# Redesigning a minibinder for GDP-mannose pyrophosphatase

Our target is GDP-mannose pyrophosphatase from Planctomycetaceae: MELLHRGKFLELVRSGRWEFARRSNARAVVGILPVTVDDTILLVEQFRPAVETDVLELPAGLVGDEPGQPEEPPQQAAARELLEETGYESNDWLSAGRFSSSAGLTDETTFLFIARQCYQTGPGGGVGRESLRIHEIPRVEAASWLQARLKSGQLMDAKIWAALWFLDQNG

We start from this minibinder: MSAREREFEWLLKKLYRRIGYLRLFQAELREAEAAGDEERAAKAREKVEFLKELIAELKRKIEAI

In silico complex, binder last:
């Protein structure tokens, strides 16, 4: 494997004839579909420079990533990110598996979780975050709400749908 | 049931659930204090104060209906 370029946050690498990006200082991503005690789900919306528009996503973040550091368990990272972004906690976690982002472009993978019976203990909003919008949507309306957003042209992360499917299959 | 009546019932359910969590964390705070666990007590106290504010906000929303 050959390093072609190192940016501050990303590296361009080549394996054979394949060029792809990898993160300079992170090992994995976690994503969380929170289901609250009010039977609602939480989604986030934020501006993404790479696509120059607001994108609808799950609460998400990077897992601990310093070289030589003990690895933070993915679920522990997910709980931390959920609390930081939304102010919610949960004692009921389900792993929905590991997903690639776009394997032709990057080696990034996401550990996907469902957090059930989430309850609010803080304000959320993230540390140093600009406008992170939280959407709270009744669970029974989630599919139709998302379909309306797709129909209007809203860009959204596909893992939202994967998480909802796993939620429906596992209760 | 009207939309206003549905909103009122929904807010009341939210209020009662948050009161339940407030009581839970007040008990956690008492246990942490009795154990001399200062870090645990500080965390529980932050949650208690947040929940009191959230409950007050919900009461104001209910009164505004």
């Amino acid at each position: 494997m050959e390093l072609l370029h190192r940016g501050k946050f990303l590296e361009l690498v080549r394996s054979g004839r394949w060029e792809f990006a990898r993160r300079s200082n992170a090992r994995a991503v976690v994503g969380i579909l929170p289901v609250t005690v009010d039977d609602t789900i939480l989604l986030v919306e934020q501006f993404r420079p790479a696509v120059e528009t607001d994108v609808l996503e799950l609460p998400a973040g990077l897992v601990g990533d310093e070289p030589g550091q003990p690895e933070e368990p993915p679920q522990q990272a997910a709980a931390r990110e959920l609390l930081e972004e939304t102010g919610y906690e949960s004692n009921d976690w389900l792993s929905a598996g590991r997903f690639s982002s776009s394997a032709g472009l990057t080696d990034e993978t996401t550990f996907l979780f469902i957090a059930r019976q989430c309850y609010q203990t803080g304000p959320g909003g993230g540390v140093g975050r600009e406008s992170l919008r939280i959407h709270e949507i009744p669970r029974v309306e989630a599919a139709s709400w998302l379909q309306a957003r797709l129909k209007s042209g809203q860009l959204m992360d596909a893992k939202i749908w994967a998480a909802l499917w796993f939620l429906d299959q596992n209760g | 049931m009207s939309a206003r009546e549905r909103e009122f019932e929904w807010l009341l359910k939210k209020l009662y659930r948050r009161i339940g969590y407030l009581r839970l964390f007040q008990a956690e705070l008492r246990e942490a204090e009795a154990a001399g666990d200062e870090e645990r007590a500080a965390k529980a106290r932050e949650k208690v104060e947040f929940l009191k504010e959230l409950i007050a906000e919900l009461k104001r929303k209910i009164e505004a209906i």

All the structures and binding outcomes here are computed predictions that no experiment has checked.

## Arginine 17 to alanine, lysine 47 to asparagine

We begin with a change in each binder helix. Arg17, in the first, lies against the target's Val37 and forms a salt bridge with its Asp38. Lys47, in the second, pairs with the target's Glu89 and touches its Thr121.

With alanine and asparagine in their places, the design comes out far behind in the prediction, with no reliable bound arrangement. Losing both charge pairs is the likely cause, though we cannot divide the blame. The starting sequence remains our working design.

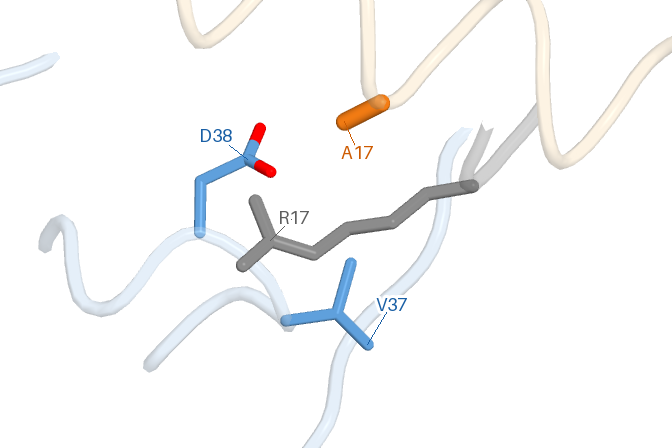
Arginine 17 to alanine, with the old side chain in gray, the new one in orange and the target's Val37 and Asp38 in blue. These views use one predicted model apiece and draw its polar contacts as dashes; the text follows the consensus of the predictions, so the two can differ.

## Lysine 47 to leucine

Now Lys47 changes alone, putting leucine by the target's Glu89 and Thr121. This also comes out far behind, and the binder finds no convincing position. Leucine offers hydrocarbon for Thr121 but no charge for Glu89, which suggests that the salt bridge matters.

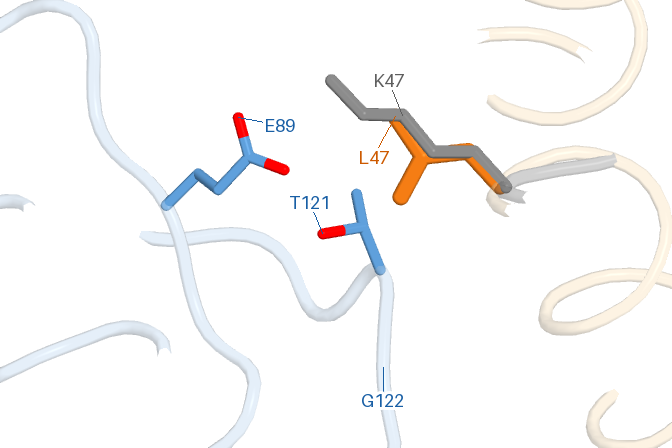
Lysine 47 to leucine, overlaid on the earlier design's pose beside the target's Glu89, Thr121 and Gly122.

## Lysine 14 to histidine

Back in the first helix, Lys14 rests against the target's Asp38. The histidine version comes out far behind in the prediction, and its placement is uncertain. Histidine is shorter and mostly uncharged, so it probably suits this acidic spot poorly. We keep lysine.

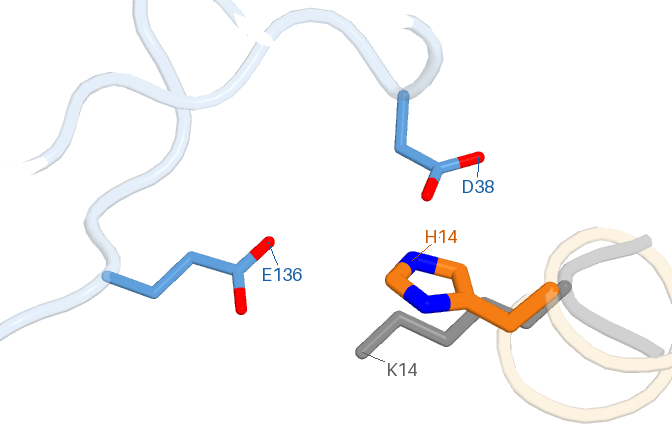
Lysine 14 to histidine, near the target's Asp38 and Glu136.

## Lysine 61 to alanine

Near the binder's far end, Lys61 makes no consistent contact with the target. Trimming it to alanine leaves the prediction about level. Alanine also stays out of the interface, so the long side chain seems dispensable, but we do not adopt the change.

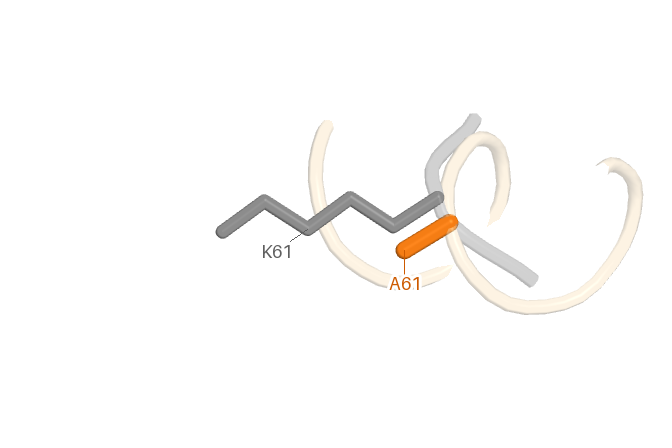
Lysine 61 to alanine, with no target residue close enough to show.

## Tryptophan 10 to phenylalanine, lysine 14 to arginine

These binder positions sit one helical turn apart. Trp10 lies against the target's Asp38 and Thr40, and Lys14 touches that same aspartate.

Together, the changes come out ahead in the prediction, and both enter the working design. Phe10 keeps the tryptophan's partners with a smaller ring. Arg14 still touches the target's Asp38 and now forms salt bridges with both it and Glu136. Arginine's broad, charged tip can span neighboring carboxylates, a plausible source of the gain, although neither change is tested alone.

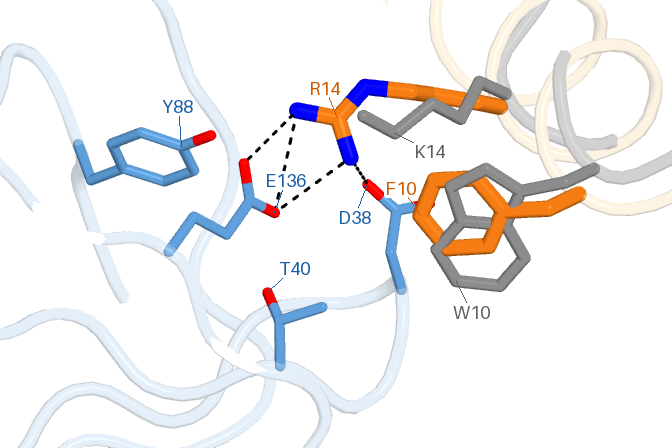
Tryptophan 10 to phenylalanine and lysine 14 to arginine, with the target's Asp38, Thr40, Tyr88 and Glu136.

## Glutamate 38 to arginine

This round reverses the charge of the binder's own Glu38, which has no regular partner on the target. The result is roughly a tie, so glutamate stays. Arginine finds no partner either, suggesting that extra positive charge needs a well-placed acid to be useful.

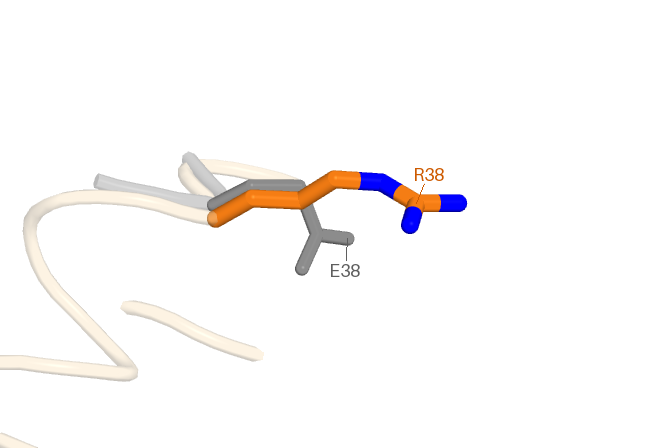
Glutamate 38 to arginine on the binder, with no target residue nearby.

## Phenylalanine 25 to glutamate

The binder's Phe25 rests its ring on the target's Tyr119 and Thr121. What happens with glutamate there? It comes out far behind the working design, with no dependable model of the complex. We have probably removed useful nonpolar packing and placed a charge where it is costly to shield from water.

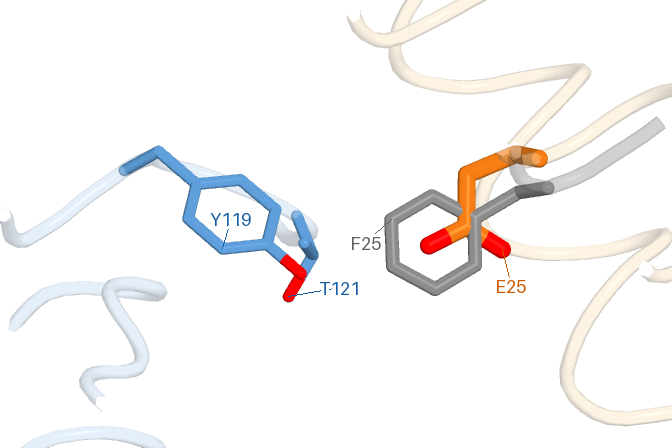
Phenylalanine 25 to glutamate, beside the target's Tyr119 and Thr121.

## Phenylalanine 50 to aspartate

In the second helix, Phe50 covers a target loop: Gln120, Thr121, Gly122 and Pro123. In the prediction, aspartate falls far behind and leaves the binding mode unresolved. A broad ring can lie along that loop, whereas a short, water-loving carboxylate presumably cannot replace its surface.

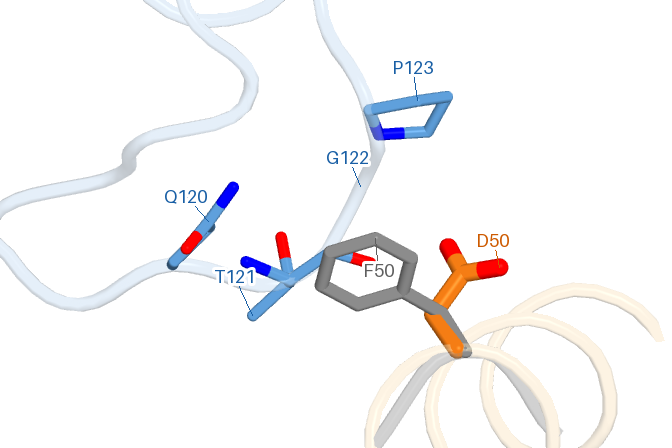
Phenylalanine 50 to aspartate, overlaid on the earlier design's pose against the target's Gln120, Thr121, Gly122 and Pro123.

## Phenylalanine 10 to histidine, arginine 17 to asparagine

Our Phe10 touches the target's Asp38 and Thr40, while our Arg17 meets its Val37 and pairs with Asp38. With both replaced, the design comes out behind, and we set it aside.

His10 holds no lasting contact, and Asn17 only grazes Val37 and Asp38, without the salt bridge. The smaller, more polar ring and the shorter, neutral side chain could each contribute.

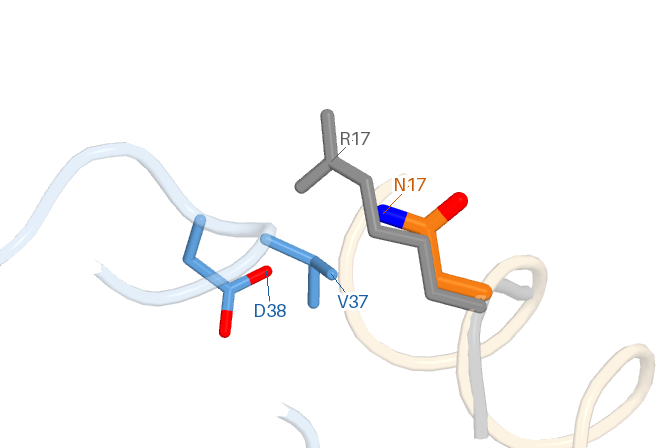
Arginine 17 to asparagine, next to the target's Val37 and Asp38.

## Phenylalanine 10 to glutamate, arginine 14 to tyrosine

Again we change the ring against the target's Asp38 and Thr40, this time along with the arginine that bridges Asp38 and Glu136. This pair lands far behind in the prediction, and the binder cannot be placed with confidence. Tyrosine cannot make those salt bridges, and glutamate brings negative charge toward an acidic patch, so a charge mismatch is a reasonable inference.

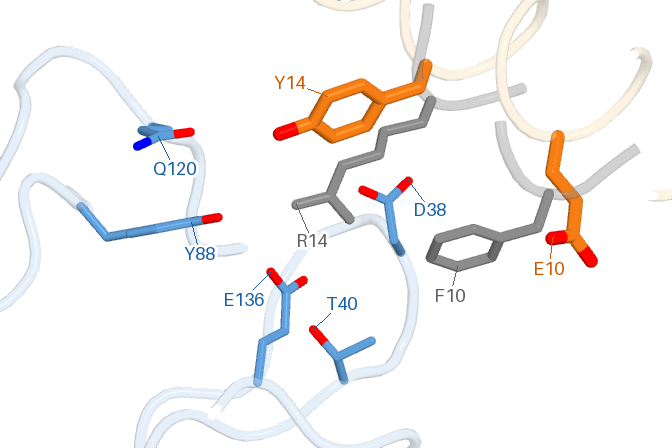
Phenylalanine 10 to glutamate and arginine 14 to tyrosine, with the target's Asp38, Thr40, Tyr88, Gln120 and Glu136.

## Lysine 47 to histidine

We return to Lys47, the binder's link to the target's Glu89 and Thr121. Histidine comes out far behind.

It still touches Thr121, but the salt bridge is gone, and the binder's Phe25 loses contact with both Tyr119 and Thr121. Taken with leucine, this suggests that lysine's reach and charge help seat the neighboring parts of the interface too.

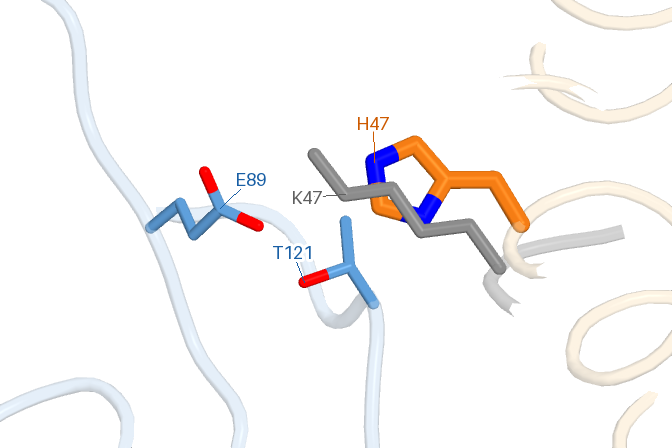
Lysine 47 to histidine, beside the target's Glu89 and Thr121.

## Arginine 18 to proline

Arg18, in the middle of the first helix, forms another salt bridge with the target's Asp38. The prediction puts proline far behind the working design.

Pro18 has no stable contact, the binder's Phe10 parts from the target's Asp38, and the binder's Tyr21 parts from its Val37. Proline lacks the backbone hydrogen bond donor that a helix uses, so distortion may explain why the losses spread.

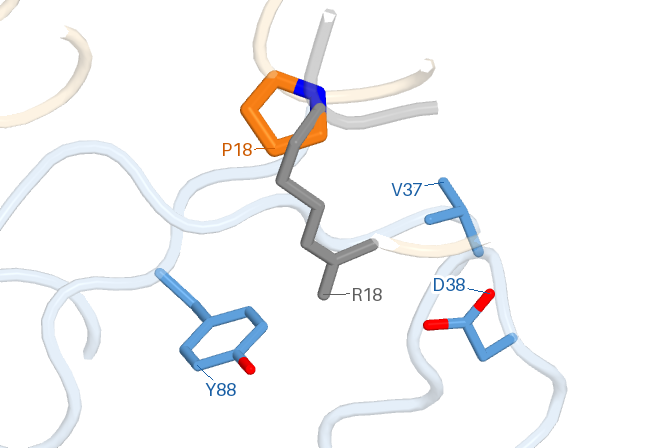
Arginine 18 to proline, near the target's Val37, Asp38 and Tyr88.

## Arginine 17 to tyrosine, tyrosine 21 to asparagine

Both of these binder residues touch the target's Val37. Arg17 also pairs with its Asp38, and Tyr21 leans on its Tyr119. The combination comes out far behind, yielding no trustworthy complex. A ring at position 17 apparently cannot make up for losing a charge there and a ring at 21, though we cannot say which loss costs more.

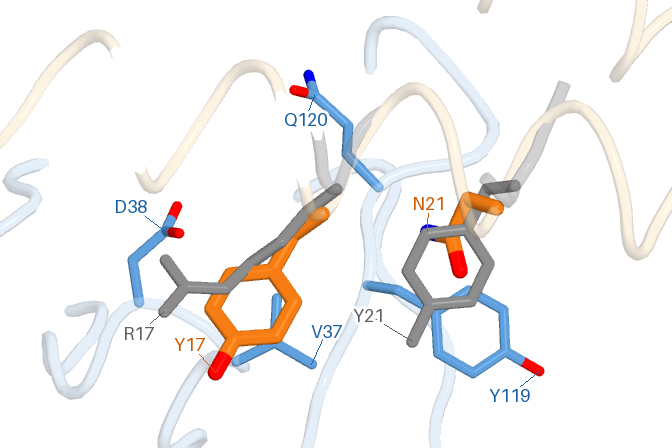
Arginine 17 to tyrosine and tyrosine 21 to asparagine, with the target's Val37, Asp38, Tyr119 and Gln120.

## Leucine 58 to threonine

Leu58 sits late in the second helix, without any persistent target contact. Threonine comes out ahead in the prediction and joins the working design.

Thr58 stays out of the interface too, but contacts shift elsewhere. The binder's Arg18 exchanges its Asp38 salt bridge for a hydrogen bond to the target's Gln120, and the binder's Leu54 now rests against that glutamine. The smaller side chain may let the helices settle differently, though the contacts do not show how. Notice that Arg18's salt bridge appears expendable, which fits a backbone explanation for the proline result.

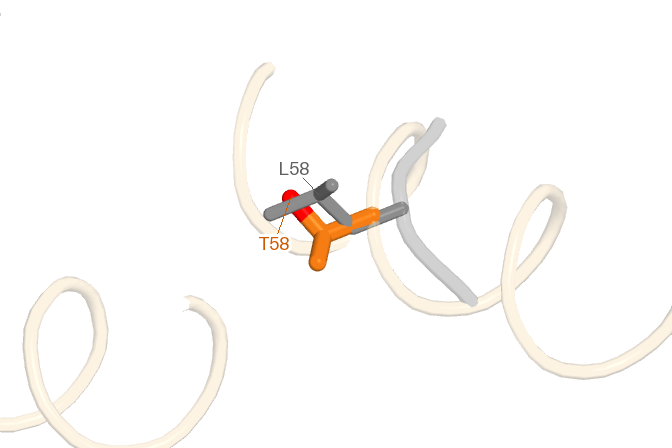
Leucine 58 to threonine, with no target residue close enough to draw.

## Leucine 24 to histidine

The binder's Leu24 neighbors Phe25 but has no steady hold on the target. With histidine, the design comes out about even, and we retain leucine. The new ring makes no regular contact either, so this position probably points away from the interface.

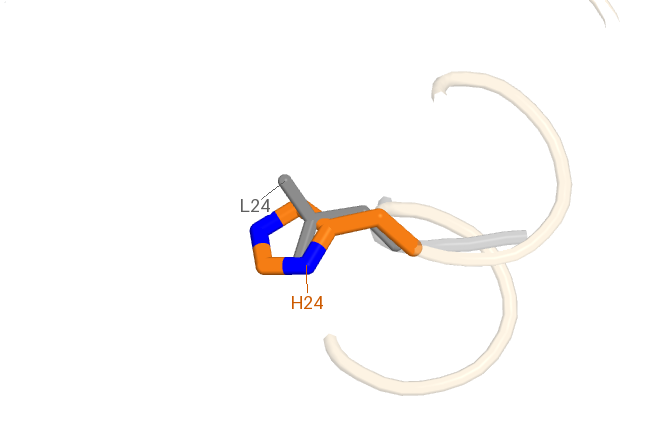
Leucine 24 to histidine, with no target residue in the vicinity.

## Leucine 12 to arginine

Leu12 is another residue in the first helix with no settled target partner. Arginine leaves the prediction essentially unchanged and is not carried forward. It gains no contact, presumably because it does not face the acidic patch.

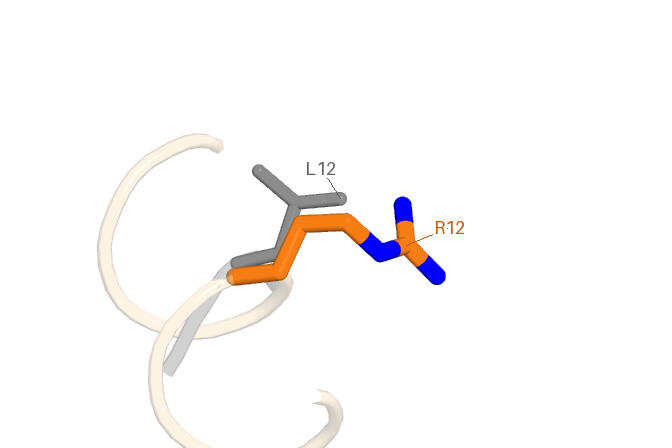
Leucine 12 to arginine, with no target residue near enough to appear.

## Arginine 14 to histidine

The binder's Arg14 lies against the target's Asp38 and pairs with both it and Glu136. Histidine comes out far behind in the prediction, with no clear bound position. Having now trailed both lysine and arginine here, it points to a need for a long, positively charged side chain.

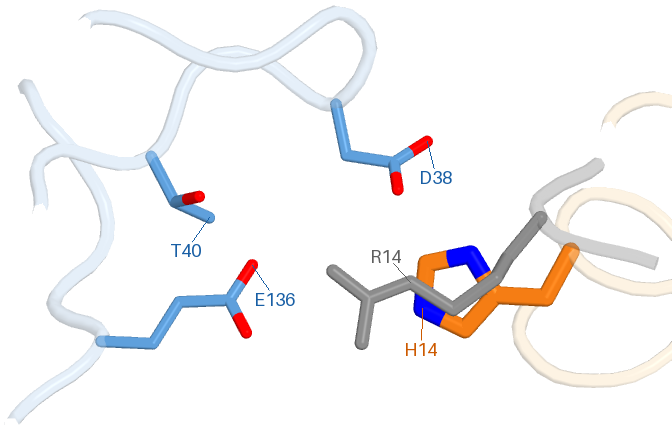
Arginine 14 to histidine, beside the target's Asp38, Thr40 and Glu136.

## The resulting design and what the target favors

The best design carries tryptophan 10 to phenylalanine, lysine 14 to arginine and leucine 58 to threonine. It comes out far ahead of the start in the prediction, with a confidently modeled interface.

Its sequence is: MSAREREFEFLLKRLYRRIGYLRLFQAELREAEAAGDEERAAKAREKVEFLKELIAETKRKIEAI

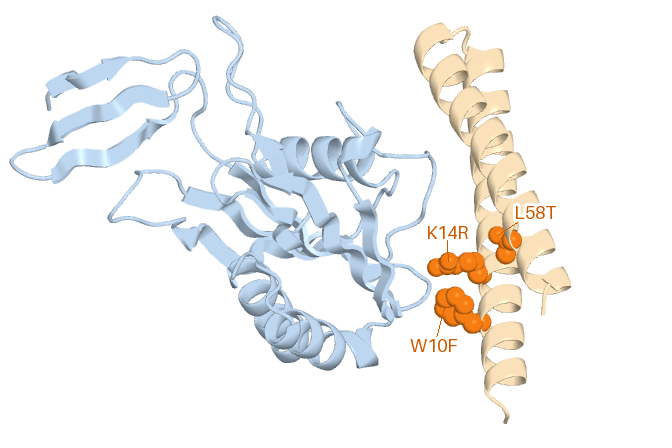
The whole final complex, with the target in pale blue, the binder in pale orange and the changed side chains as orange spheres.

So what does this target want? The predictions favor long, positive side chains aimed at its acids. On the binder, that means Arg14 for the target's Asp38 and Glu136, and Lys47 for its Glu89. Arg17, changed only alongside other residues, pairs with Asp38 and hydrogen bonds to the target's backbone at Val37.

They also favor aromatic packing: the binder's Phe25 on the target's Tyr119 and Thr121, and Phe50 along the loop from Gln120 to Pro123. The evidence is less direct for the binder's Phe10, against Asp38 and Thr40, and Tyr21, against Tyr119. Outside the interface, threonine is preferred to leucine at 58, with the binder's Arg18 and Leu54 then meeting the target's Gln120. The changes tried at binder positions 12, 24, 38 and 61 make little difference.

The predictions argue against shorter or neutral replacements at 14 and 47, acids in place of the interface rings, and proline in the middle of the first helix.